# Minibinder design review: a DsrE/DsrF/DrsH-like family protein

The target was a DsrE/DsrF/DrsH-like family protein from Neokomagataea.

Target sequence: MSKPLFISLADNSWQRAHYAFVLAASSLSIGRPVTLFAGGLSVFSLTHQWSNLINITPDHVLIDRNVASLQELRDACLEMGGVFLACEAGMALAKIMPEDLIDGVEASGMVRFLAEIGDNSMIVV

Starting binder sequence: MRRYDRRFERLSDEPTEEEKREYVELFLELLEDAIRFAEEIGDYKLKRKYETILWLFFKLFGGNPLSAREIYKAVRENFREAEREYERRRR

The two are predicted to dock like this:
Amino acid sequence: MSKPLFISLADNSWQRAHYAFVLAASSLSIGRPVTLFAGGLSVFSLTHQWSNLINITPDHVLIDRNVASLQELRDACLEMGGVFLACEAGMALAKIMPEDLIDGVEASGMVRFLAEIGDNSMIVV
Amino acid sequence: MRRYDRRFERLSDEPTEEEKREYVELFLELLEDAIRFAEEIGDYKLKRKYETILWLFFKLFGGNPLSAREIYKAVRENFREAEREYERRRR
């Protein structure tokens, strides 16, 4: 039985966002459904242009070291049926619009996210 | 249609090096069958899902046999469910 995993991403660190997507992709690969909620300024991890994250590892470094990129991991999660939620309050704080989000991301509030979690596990990254 | 090998179901908790190679072989065979099935029924979202899992196996998990074992179980269950759904719709 594959229990769903709920991930809450809380800060604007590229390093934390990248690893949260590694966790999500890994969970999806072993059959656990994933919903990831990007709160606060972590909403930038779900935008087309993530340059507003801090401590970014450039893509050319990732390629040189054969590490999956942020874009590759996000795409893989979505292809495997992962659900990405962007916090509406976070979007307002970040001044981003729905069109700034990558395709497949839903805008959502924290209360809806918590209601969907119910009794299931949540990880804060 | 059944697409997995029962040898995975009999595998020990401390596999030999030969058993590890078999995990990878059986995993790859399963993914190939699942991808072929998805293409045959025209479900290209499902096909991309299996292709993505195969890509991640090498890219993220380094081709690790123990990862193959765990991912195999999930893919097998998903593939069997997809086959059942297709059969129910095909009346």

All structures and binding changes described here were computed predictions, not measurements.

## L56->M

With L56->M, predicted binding improved on the starting design, and this variant became the incumbent. On binder helix 3, leucine had packed against target A25, A76 and M80; methionine traded A76 for S29. Binder W55 also gained target A68 and A76, while binder L60 shifted from target V22 to L73. The longer, more flexible side chain may have helped its neighbours settle.

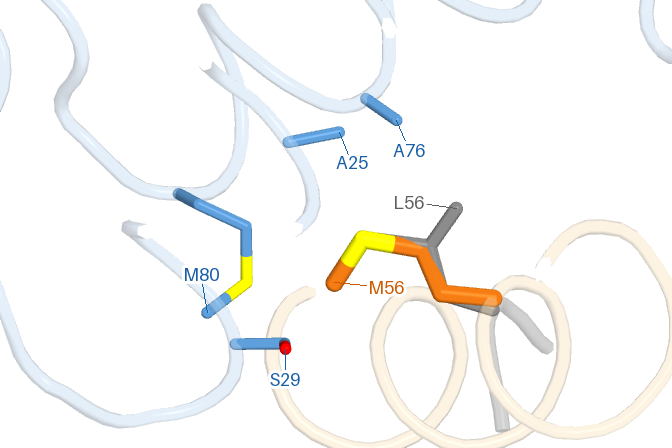
L56->M, with the old side chain gray, the new one orange, and target A25, S29, A76 and M80 blue. Each close-up shows one of several predicted models, with close polar atoms joined by dashes; a bond that most other predictions lack is treated as absent in the text.

## R48->A and F61->I

Predicted affinity for R48->A with F61->I was sharply down. On helix 3, alanine lost the salt bridge to target E79, and isoleucine only grazed target S29, where phenylalanine had covered S26 and S29. Binder K49 and M56 also lost target M80. Either mutation could have been responsible.

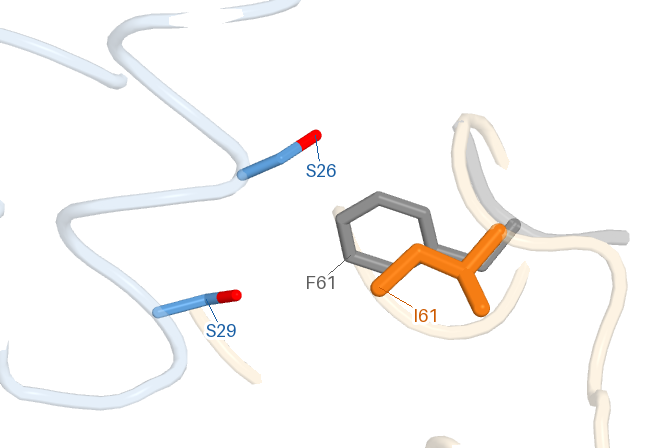
F61->I beside target S26 and S29.

## T52->R

For the T52->R variant, the modelled interface bound worse than the incumbent's. Arginine kept this helix 3 position's contacts with target A76, E79 and M80 and added a salt bridge to E79, but binder F61 lost target S29. Accommodating the larger side chain may have cost more than the charge pair returned.

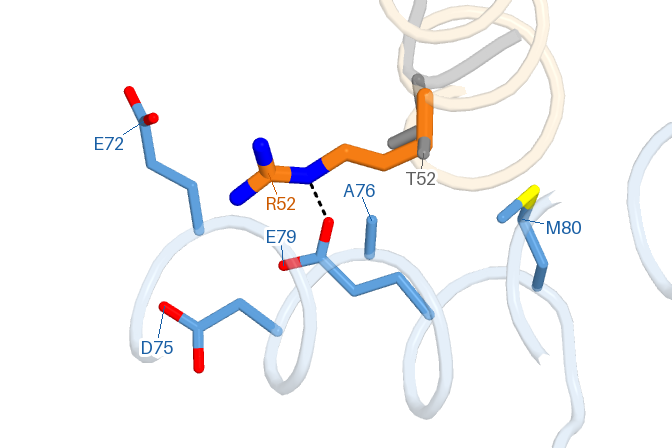
T52->R among target E72, D75, A76, E79 and M80.

## F61->W and I71->V

Given F61->W and I71->V, the binder was expected to bind worse. Tryptophan hydrogen-bonded to target S26 and still lay against S29, while valine on helix 4 also retained target S29. These contacts did not explain the decline.

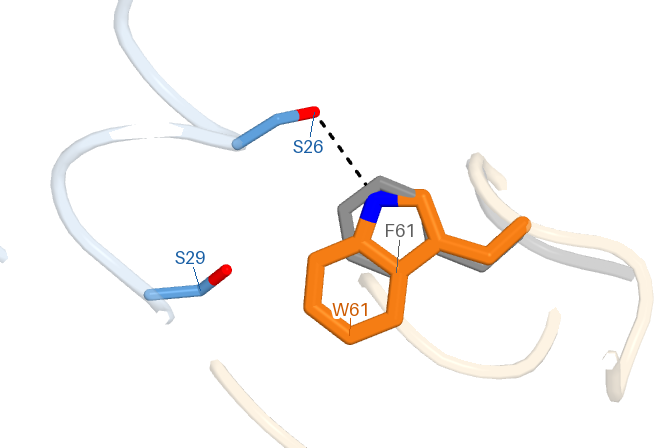
F61->W beside target S26 and S29.

## T52->M and I53->V

T52->M with I53->V was a large predicted regression from the incumbent. Both original helix 3 residues had touched target M80, and threonine also met A76 and E79. The variant could not be placed reliably, so crowding at binder position 52 remained only a possibility.

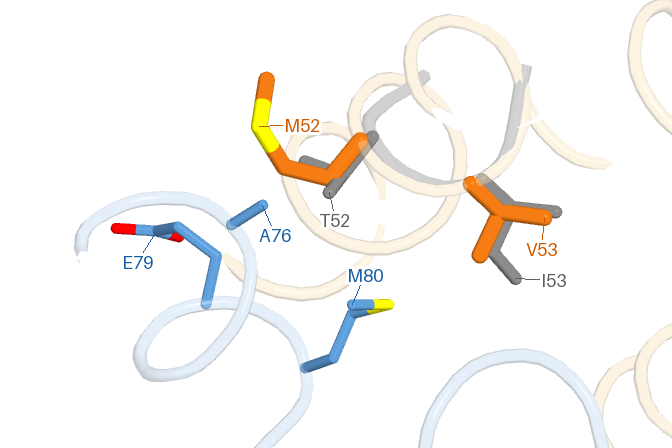
T52->M and I53->V with target A76, E79 and M80.

## F61->L and E70->A

With F61->L and E70->A, predicted binding weakened greatly. Leucine merely brushed target S26 and lost S29, and binder K49 lost target M80. Position 70, on helix 4, stayed at the fringe of target I30. Loss of the flat ring seemed the likelier cause, though it was not isolated.

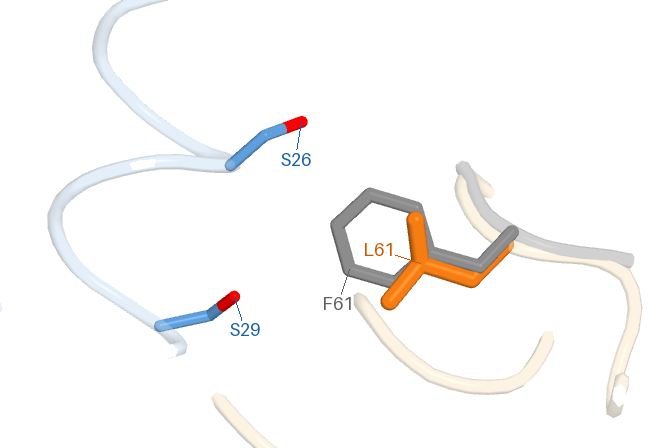
F61->L beside target S26 and S29.

## K59->E and F61->W

Computed affinity for K59->E with F61->W was far down, and no dependable pose emerged. On helix 3, lysine had hydrogen-bonded to target N66 and lain along V67 and A68. Glutamate could not donate that bond and might have been repelled by target E72, but the bulkier ring at binder position 61 could also have contributed.

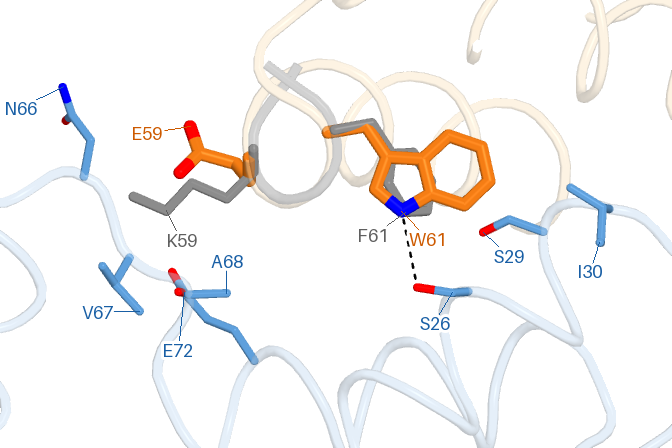
K59->E and F61->W with target S26, S29, N66, V67, A68 and E72.

## W55->F and K59->N

The variant carrying W55->F and K59->N was predicted to bind worse. On helix 3, tryptophan had spanned target A68, E72 and A76, whereas phenylalanine scarcely reached E72. Asparagine lost the hydrogen bond to target N66, and binder M56 lost target A25, S29 and M80. Both replacements appeared too short to preserve the original packing.

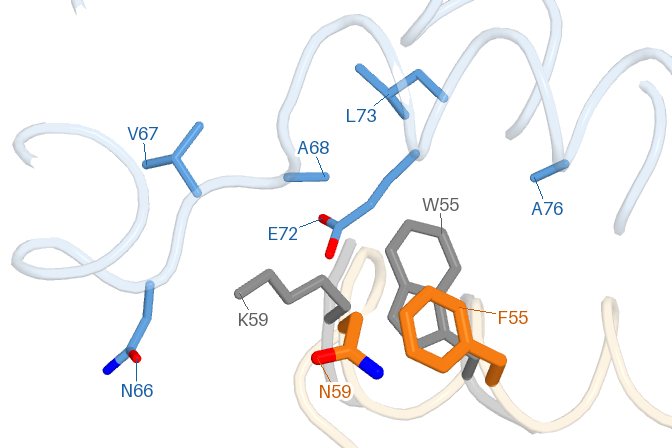
W55->F and K59->N with target N66, V67, A68, E72, L73 and A76.

## K45->R and A74->G

Given K45->R and A74->G, the binder was expected to bind far worse. Position 45, on helix 3, lost a marginal contact with target E79. On helix 4, glycine gave up alanine's packing against target I30, and binder I71 lost target S29. Glycine both removes a methyl group and tends to loosen helices, which may have mattered here.

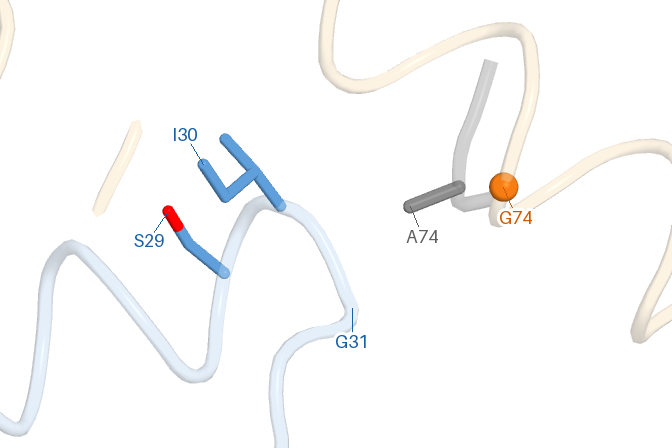
A74->G near target S29, I30 and G31.

## K59->S and F61->Y

K59->S with F61->Y marked a steep computed regression, with no trustworthy placement on the target. Serine probably lacked lysine's reach toward target N66, and tyrosine's hydroxyl may have fitted poorly near target S26 and S29. Their effects could not be separated.

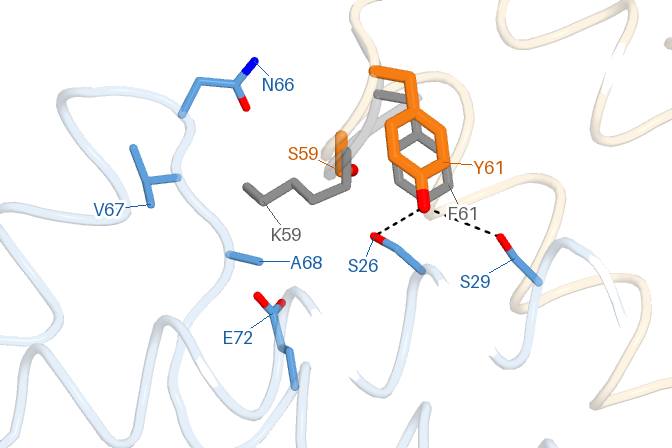
K59->S and F61->Y with target S26, S29, N66, V67, A68 and E72.

## R48->A and L60->P

With R48->A and L60->P, predicted binding was much weaker than the incumbent's, and the pose was uncertain. The original residues had supplied a salt bridge to target E79 and packing against target L73. Alanine removed the charge, while proline, lacking a backbone amide hydrogen, may have distorted helix 3.

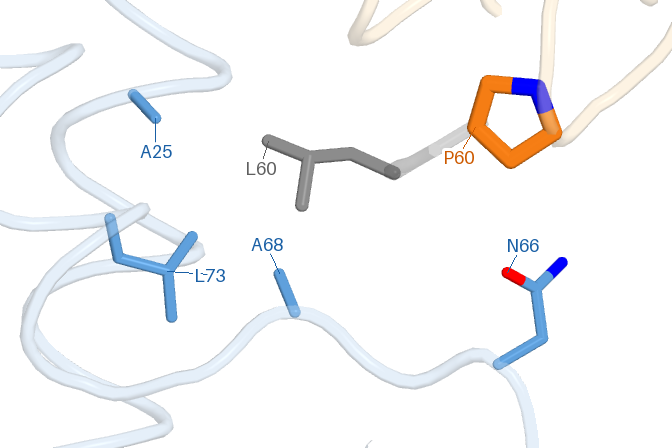
L60->P, laid onto the incumbent's pose, near target A25, N66, A68 and L73.

## K49->R and K59->Y

Modelled affinity for K49->R with K59->Y was down. Arginine, on helix 3, preserved packing against target M80. Tyrosine only skimmed target N66, losing the hydrogen bond and the contacts with V67 and A68. This suggested, without proving, that slender lysine suited that patch better than a ring.

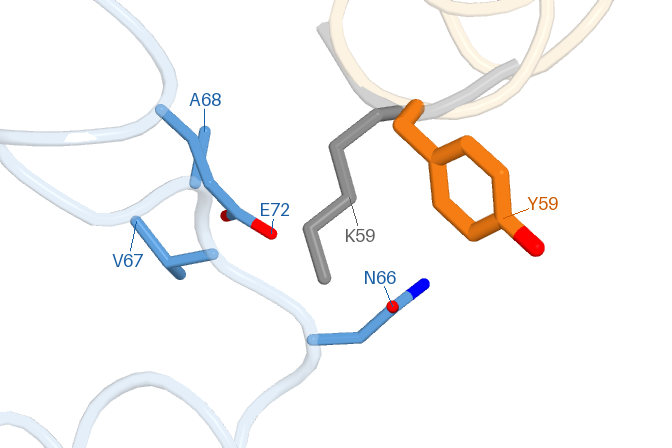
K59->Y near target N66, V67, A68 and E72.

## F61->H and L66->D

The variant with F61->H and L66->D was predicted to bind better and became the incumbent. Histidine kept a flat ring against target S26 and hydrogen-bonded to S29, a plausible match for these serines. Binder position 66, on helix 4, had no persistent target contact before or after, although an indirect contribution from aspartate remained possible.

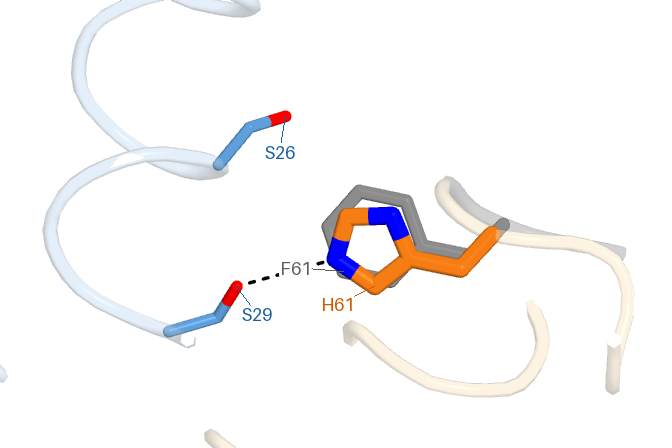
F61->H beside target S26 and S29.

## W55->L

Given W55->L, the binder was expected to bind about as well as the incumbent, which was retained. Leucine lost tryptophan's contacts with target A68, E72 and A76, and binder K49 and M56 also lost packing. In possible compensation, binder K59 formed a salt bridge with target E72, and binder L60 gained target V22 and A25.

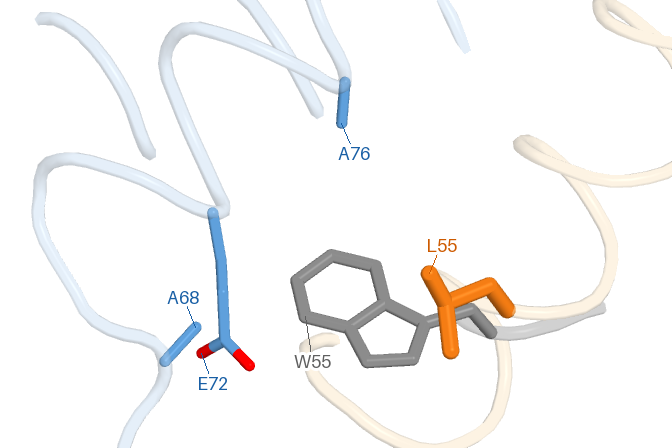
W55->L near target A68, E72 and A76.

## K45->R

K45->R brought essentially no predicted change and was not kept. Like lysine, arginine only grazed target E79. This pointed to A74->G as the cause of the earlier pair's decline, although the incumbent had since changed.

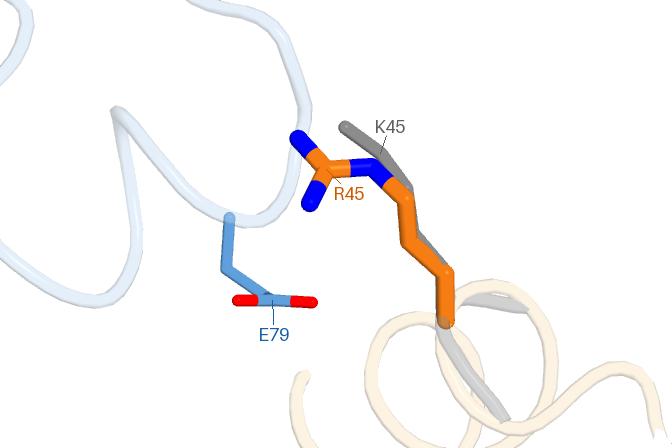
K45->R near target E79.

## M56->L and A74->G

With M56->L and A74->G, predicted binding weakened severely. Leucine retained target A76 and M80 but lost A25 and S29, and the contacts that binder W55 and L60 had gained with methionine disappeared. Glycine hardly reached target I30. Earlier variants suggested that both mutations contributed.

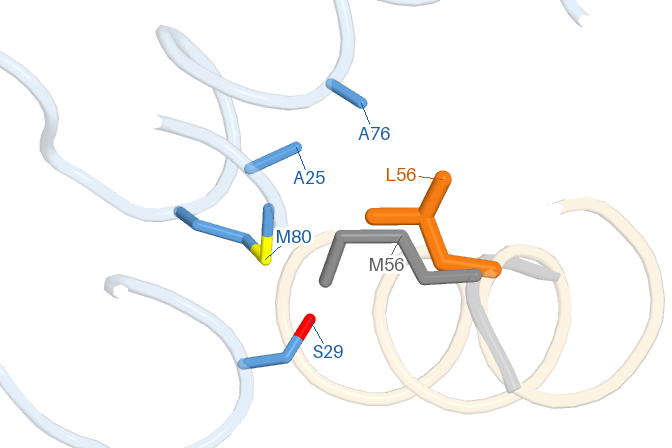
M56->L among target A25, S29, A76 and M80.

## I35->M and K49->Q

Predicted affinity for I35->M with K49->Q was up, and both were kept. Glutamine retained target M80, packed against E79 and hydrogen-bonded to its backbone, while binder T52 lost target E79. Position 35, on helix 2, made no lasting target contact either way. The amide's new bond offered the more direct explanation, but neither mutation was tested alone.

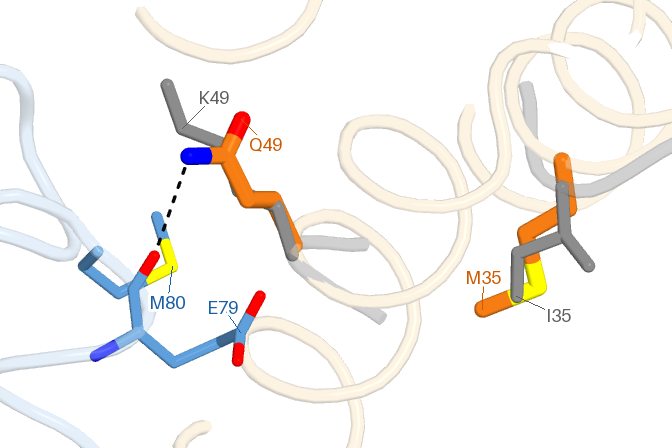
I35->M and K49->Q, with target E79 and M80.

## L56->M, F61->H, L66->D, I35->M and K49->Q together

The best design carried these five mutations. It was predicted to bind far better than the start, with a confidently modelled interface.

Final binder sequence: MRRYDRRFERLSDEPTEEEKREYVELFLELLEDAMRFAEEIGDYKLKRQYETILWMFFKLHGGNPDSAREIYKAVRENFREAEREYERRRR

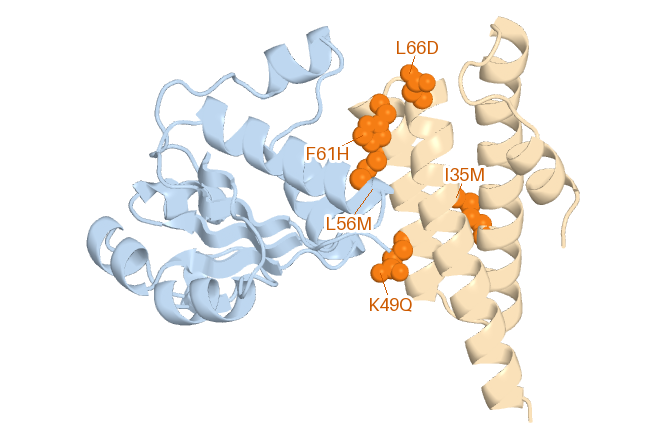
The final complex, with the target pale blue, the binder pale orange and the mutated side chains as orange spheres.

## What the predictions favored

Binder helix 3 carried most of the interface. The predictions favored flexible, hydrophobic M56 against target A25, S29 and M80, the only gain traced to a single mutation. Around it sat compact T52 and nonpolar I53 at target M80, and L60 at target L73. Binder W55 covered target A68, E72 and A76, although leucine was tolerated there. On helix 4, I71 and A74 supplied nonpolar packing against target S29 and I30.

The favored polar contacts came from binder R48, a positive charge for target E79; Q49, an amide for that residue's backbone; K59, a long donor for target N66; and H61, a small polar ring for target S26 and S29. Support for each came only from paired mutations.

The predictions disfavored arginine at binder position 52. They also disfavored paired variants that included T52->M with I53->V, removed R48, replaced K59, put aliphatic side chains or larger rings at 61, or introduced proline at 60 or glycine at 74.